# Changes to a nanobody designed against L-asparaginase

The target was L-asparaginase from Xanthomonadales, possibly a single domain of it.

Target sequence: MNATRQAIAKAMDDSAAAWTAGDLDGFMRLYEDAPTTRYINAHGMVTGYAAIRAAYAPRFSAATGKPMGKLRLELIDVQQLGPQHAFVIGRYHLAQPDGSEATGITTLLFHAHDGQWHIVVDHTS

Starting nanobody, numbered sequentially rather than by an antibody scheme: QVQLVESGGGLVQAGGSLRLSCAASGSISSFVMLGWYRQAPGKQRELVAAIFVEGDIEYADSVKGRFTLSRDNAKNTVYLQMNSLKPEDTAVYYCNVIISTQYWGQGTQVTVSS

Predicted complex (target, then binder):
């Protein structure tokens, strides 16, 4: 286990805890605050930190009536591509109070900034 | 689905230059990472230079200022210009592309003699 894997795991755990706590800003801290940051899913692509935050914001609104659920991010593989880039495969697990669970694969490109790792590309299925 | 063909390696004297090319047979427009790794005998494969989808370019510290990564999107080709070559640059150089999976070329030998 190297320092990069440990740092990425902690960043992912902190973001998952923030989701569970309903903390949008804490959840979003995992994403690189840049206009080039990308989020991709089955419905399309969102480009830019601000746009990604806006896409998540309704889910964090109390007006939905839906609880956040307990999010856990499982780290399957970490491949450091260079001193400042790592390619990560993970699985999200979202457990709801009613006992249901959503899960999927997430493929992430991380970039190191000031010793902290942030997502620059998120492809979640 | 993507095939990578390296060229431009060979024998060169220290202080000389080489230009490596990597031609891709399939589309790399949706790349996550494009670049070059190298492996000297008895050593682990190491990053030399790469461009990432957000536009950032990384170089190994040992090659900064001497090597330049570039690409030609029309030719679907990645280049590595290697100047001021040193004997410690001797290695097999591999083109590497990540899209959804990682693709490698077969490698091209670079030998730098004193």
């Amino acid at each position: 286990m190297n320092a990069t894997r440990q740092a990425i795991a902690k960043a992912m755990d902190d973001s998952a805890a923030a989701w569970t706590a309903g903390d949008l800003d804490g959840f979003m801290r995992l994403y690189e605050d840049a206009p080039t940051t990308r989020y991709i899913n089955a419905h399309g692509m969102v480009t830019g930190y601000a746009a990604i935050r806006a896409a998540y914001a309704p889910r964090f609104s109390a007006a939905t009536g839906k609880p956040m659920g307990k999010l856990r991010l499982e780290l399957i593989d970490v491949q450091q591509l260079g001193p400042q880039h790592a390619f990560v495969i993970g699985r999200y697990h979202l457990a709801q109070p009613d006992g249901s669970e959503a899960t999927g694969i997430t493929t992430l490109l991380f970039h190191a900034h000031d010793g902290q790792w942030h997502i620059v590309v998120d492809h979640t299925s | 689905q993507v095939q990578l063909v390296e060229s431009g390696g060979g024998l060169v004297q220290a202080g000389g230059s080489l230009r490596l090319s990597c031609a891709a047979s399939g589309s790399i427009s949706s790349f996550v990472m494009l670049g070059w790794y190298r492996q000297a005998p008895g050593k682990q494969r190491e990053l030399v230079a790469a461009i990432f989808v957000e536009g950032d370019i990384e170089y190994a510290d040992s090659v900064k200022g001497r090597f330049t990564l570039s690409r030609d999107n029309a030719k679907n080709t990645v280049y590595l210009q290697m100047n001021s070559l040193k004997p410690e640059d001797t290695a097999v150089y591999y083109c590497n592309v990540i899209i959804s999976t990682q693709y490698w070329g077969q490698g091209t030998q670079v030998t730098v003699s004193s």

All structures and binding effects here were computed, not measured, with each outcome reflecting how a structure prediction model judged the interface.

## Step 1: E58I

Binder Glu58, in CDR2, lay against target Gly82, Pro83, Gln84 and His85, hydrogen bonding to the backbone of the last two and to the His85 side chain. With isoleucine there, the modelled interaction got weaker, and the starting design remained the parent. The variant could not be placed reliably, probably because a hydrocarbon side chain cannot make those bonds.

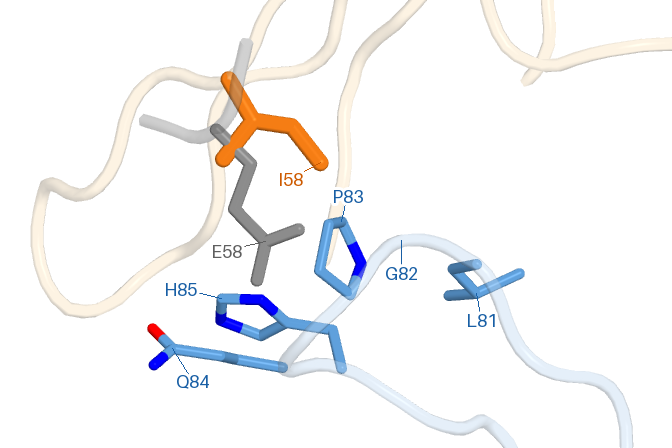
E58I beside target Leu81 through His85, with the old side chain gray, the new one orange and target residues blue. Here and below, any dashes link polar atoms that lie close in one sampled model; the description keeps to bonds found in a majority of the models.

## Step 2: F52H

Binder Phe52, also in CDR2, rested on target Leu81, His85 and Leu109. Histidine ranked lower and was dropped. Its binding position was uncertain; a smaller, polar ring may suit the two leucines poorly.

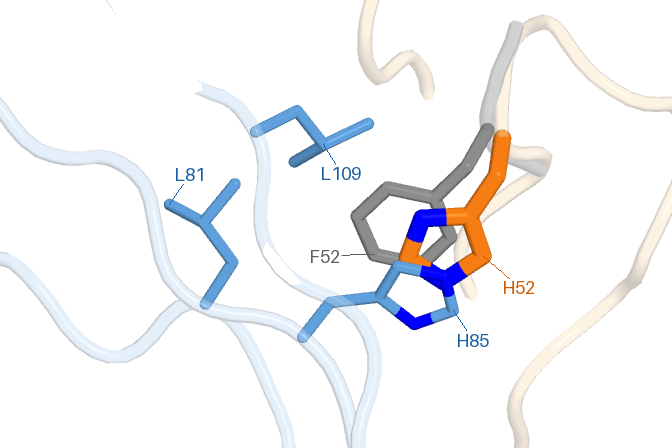
F52H overlaid on the parent's pose, with target Leu81, His85 and Leu109.

## Step 3: D56I

Asp56 in the binder's CDR2 touched only target His85. The predicted effect of isoleucine was positive, and this variant became the parent. Ile56 kept that contact and reached target His111 too, suggesting that a nonpolar side chain covers the two rings better than a short, charged one.

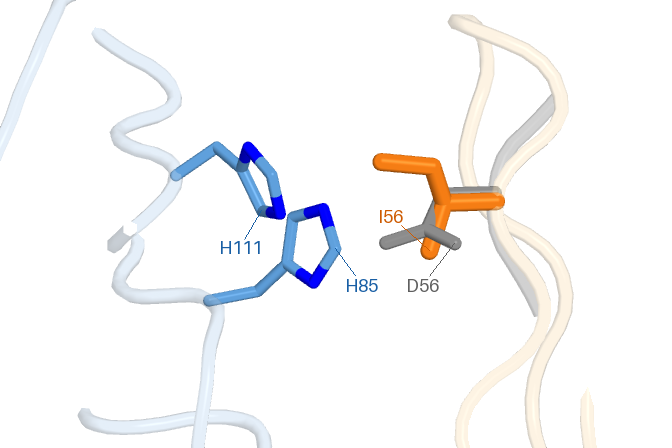
D56I with target His85 and His111.

## Step 4: E58L

Leucine replaced binder Glu58, which still hydrogen bonded to target Gln84 and His85. This was predicted to destabilize the complex greatly and was discarded. No dependable arrangement emerged. Leucine branches differently from isoleucine but is equally unable to hydrogen bond, the likely problem for both.

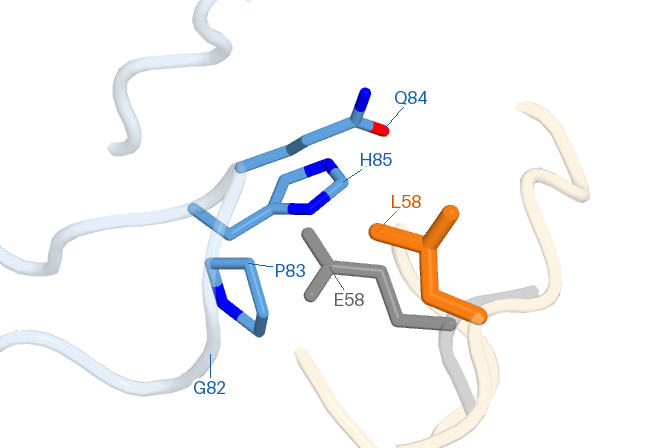
E58L overlaid on the parent's pose, with target Gly82 through His85.

## Step 5: I98A

In the binder's CDR3, Ile98 sat against target Leu81 and Phe87. Alanine ranked far lower, so isoleucine stayed. The model could not settle on a complex, plausibly because a methyl group leaves much of this hydrophobic patch uncovered.

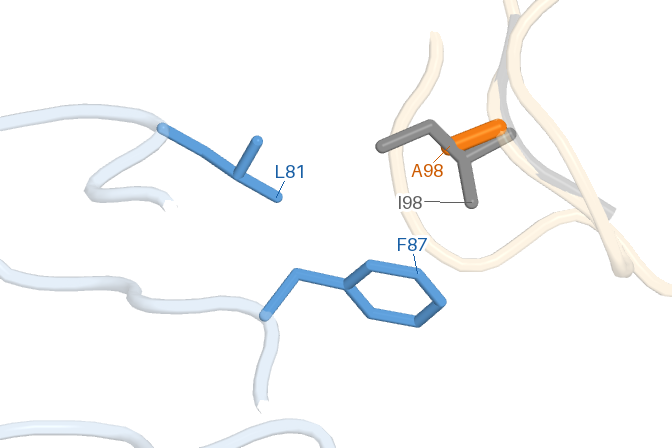
I98A overlaid on the parent's pose, with target Leu81 and Phe87.

## Step 6: E58F and I98A

This step altered binder Glu58, on the target's Gly82–His85 stretch, and Ile98, on target Leu81 and Phe87. The modelled interaction became much weaker, and neither change was kept. The binder's placement was unclear. Since I98A alone had been very costly, little can be concluded about phenylalanine.

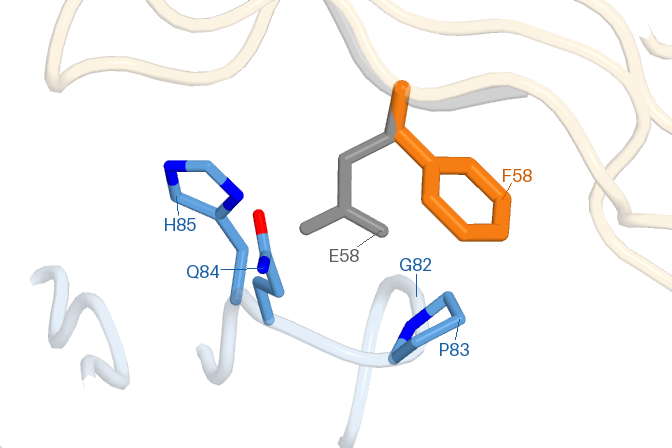
E58F overlaid on the parent's pose, with target Gly82 through His85.

## Step 7: F52A and I56V

Two binder side chains were shortened: Phe52, which touched target Leu81, His85 and Leu109, and Ile56, which touched His85 and His111. The predicted effect was strongly negative, and the parent stood. There was no trustworthy structure to inspect. Losing the ring seems the greater disruption, but the changes were not separated.

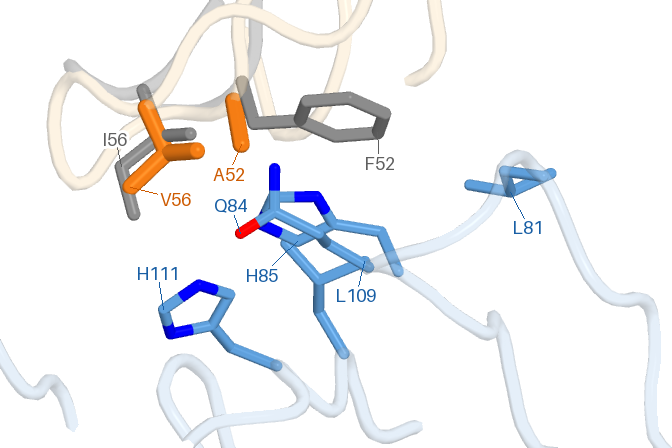
F52A and I56V with target Leu81, Gln84, His85, Leu109 and His111.

## Step 8: V53S

Val53 in the binder's CDR2 only grazed target Arg38, Leu109 and Val121. Serine was predicted to stabilize the complex and was carried forward. Ser53 brushed the same residues plus Val120. Elsewhere, the backbones of binder Ser30 and Phe31 gained hydrogen bonds to target Arg38, while binder Met33 lost contact with Leu81. The smaller side chain may have let CDR1 settle closer to the arginine.

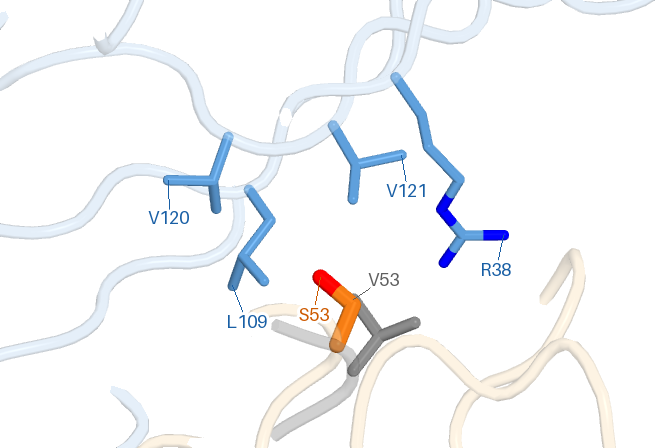
V53S with target Arg38, Leu109, Val120 and Val121.

## Step 9: S53D and Q102N

Binder Ser53 lightly touched target Arg38, Leu109, Val120 and Val121, and Gln102 in CDR3 skimmed target Gln79 and Leu81. With aspartate and asparagine in their places, the design ranked far lower and was set aside. No convincing complex formed in the model. A charge near hydrophobic residues or a shorter reach toward Gln79 could be responsible.

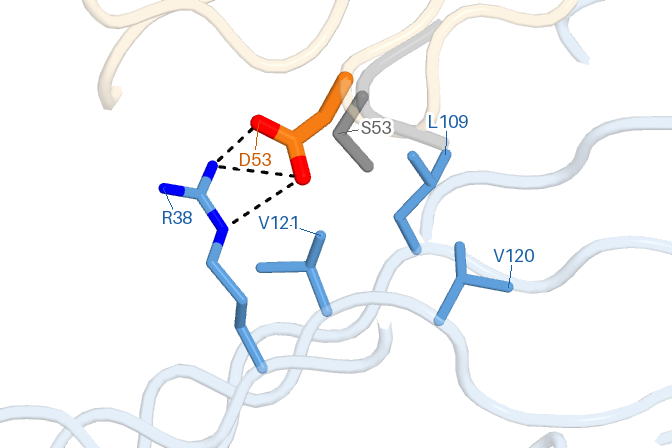
S53D with target Arg38, Leu109, Val120 and Val121.

## Step 10: E58I

Isoleucine again replaced binder Glu58, which now contacted target Gly82, Gln84 and His85 with its hydrogen bonds intact. The modelled interaction weakened sharply, so glutamate stayed. The docking was again uncertain, suggesting that the new CDR1 bonds could not substitute for those of Glu58.

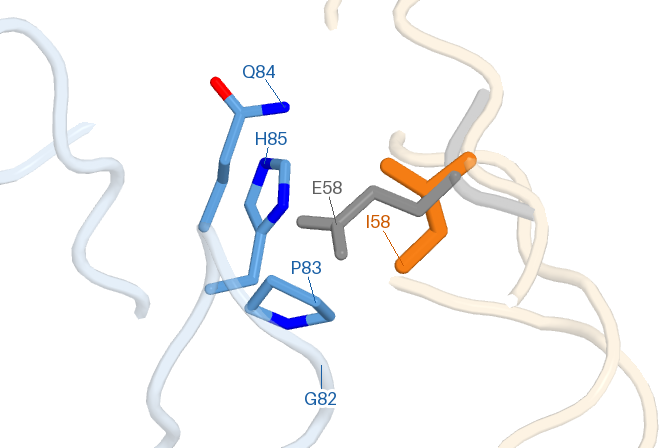
E58I overlaid on the parent's pose, with target Gly82 through His85.

## Step 11: F52L

Binder Phe52, still against target Leu81, His85 and Leu109, became leucine. The predicted effect was large and negative, and the change was dropped. The variant had no well-defined position. Leucine is nonpolar and histidine aromatic, yet neither sufficed, so the site probably needs a ring that is both large and hydrophobic.

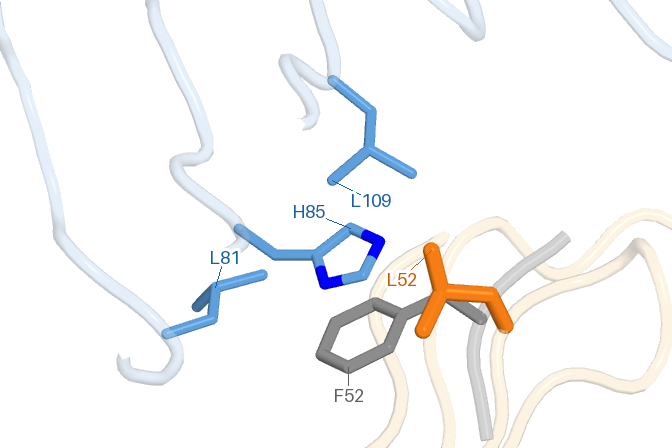
F52L overlaid on the parent's pose, with target Leu81, His85 and Leu109.

## Step 12: E54L and E58V

Both of these CDR2 glutamates hydrogen bonded to target His85. Binder Glu54 also leaned on target Val120, while Glu58 held the Gln84–His85 backbone. Replacing them was predicted to destabilize the complex severely, leaving the parent unchanged. No reliable placement was found. Both side chains lost their polar groups, though the earlier results at position 58 mean that E54L need not be to blame.

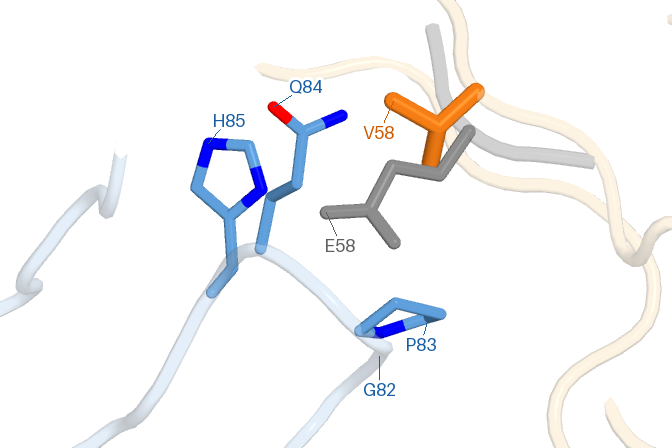
E58V overlaid on the parent's pose, with target Gly82 through His85.

## Step 13: V32T and F52H

Val32 in the binder's CDR1 contacted target Leu109 and Val121, and Phe52 covered Leu81, His85 and Leu109. The double variant ranked far lower and was discarded. Its binding geometry was unresolved. Both changes added polarity near Leu109, a possible cause, but threonine was never tested alone.

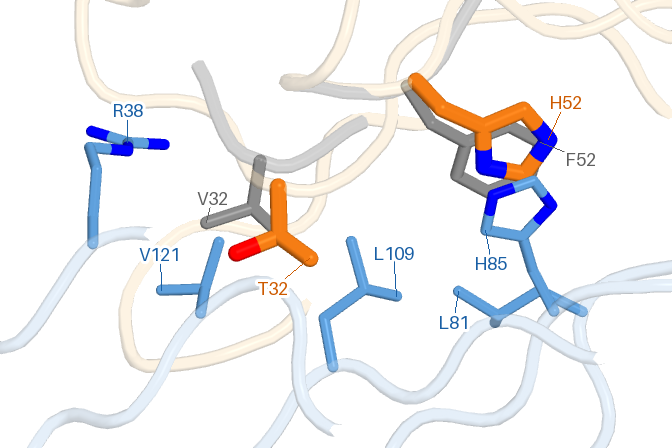
V32T and F52H overlaid on the parent's pose, with target Arg38, Leu81, His85, Leu109 and Val121.

## Step 14: E54Q and I99L

Binder Glu54 hydrogen bonded to target His85 and lay against it and Val120, whereas Ile99 in CDR3 had no consistent target contact. The modelled interaction got stronger, and both changes entered the parent. Gln54 kept the hydrogen bond and the Val120 contact, and Leu99 likewise had no lasting partner. A neutral amide may sit more easily beside valine, but the contacts neither explain the gain nor assign it to one change.

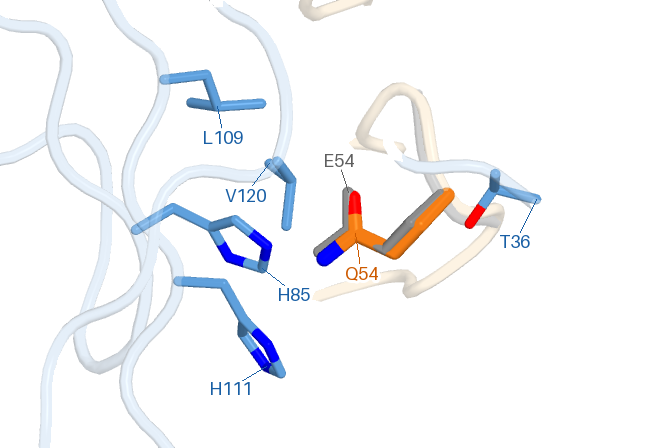
E54Q with target Thr36, His85, Leu109, His111 and Val120.

## Step 15: F31L and F52Q

Binder Phe31 bonded to target Arg38 through its backbone, and Phe52 rested on Leu81, His85 and Leu109. Exchanging both rings had a strongly negative predicted effect, so both were retained. The model gave no credible complex. Polar glutamine would plausibly suit the leucines badly, though F31L may have contributed.

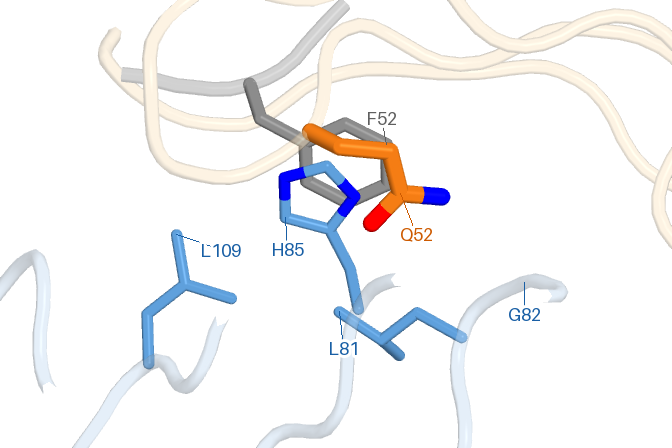
F52Q overlaid on the parent's pose, with target Leu81, Gly82, His85 and Leu109.

## Step 16: S30N and I98R

The backbone of binder Ser30 bonded to target Arg38, and Ile98 covered target Leu81 and Phe87. This pair of changes ranked lower and was not kept. Asn30 preserved the backbone bond and touched target Met45. Arg98 stayed on Phe87, which binder Val32 now also reached, but left Leu81 and hydrogen bonded to target Gln79. Meanwhile, binder Gln102 lost its bond to Gln79, and framework Tyr37 lost its bond to the Leu81 backbone. These losses may have outweighed the new contacts, though neither change was isolated.

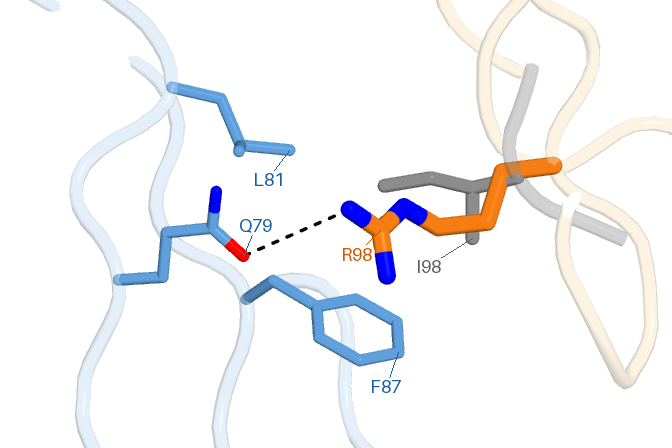
I98R with target Gln79, Leu81 and Phe87.

## The final design

The best design came from step 14 and carried V53S, E54Q, D56I and I99L. It ranked far higher than the start, with a confidently predicted interface in which binder Met33 again touched target Leu81.

Final sequence: QVQLVESGGGLVQAGGSLRLSCAASGSISSFVMLGWYRQAPGKQRELVAAIFSQGIIEYADSVKGRFTLSRDNAKNTVYLQMNSLKPEDTAVYYCNVILSTQYWGQGTQVTVSS

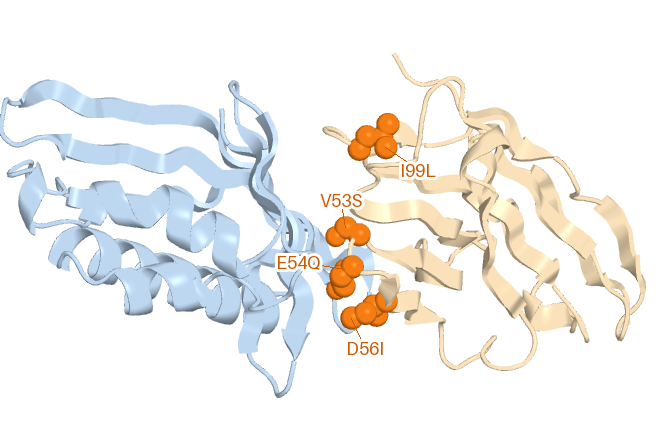
The final complex, with the target pale blue, the binder pale orange and side chains that differ from the start as orange spheres.

## What this target wants from a binder

The predictions favored hydrophobic cover for target Leu81, Phe87 and Leu109, chiefly a large nonpolar ring at binder position 52 and a bulky aliphatic side chain at 98. Around target His85, they favored glutamate at 58 for hydrogen bonding and isoleucine at 56 to reach His111. Glutamine at 54 fitted, although it was only tested with Leu99. Small, neutral serine was preferred at 53, accompanied by backbone bonds from binder residues 30 and 31 to target Arg38. Binder Tyr37 and Gln102 supplied further bonds to the target's Leu81 backbone and Gln79.

The predictions argued against hydrophobic replacements at 58, smaller or more polar residues at 52, and truncation at 98. Charges at 53 or 98 also fared poorly, but only alongside other changes.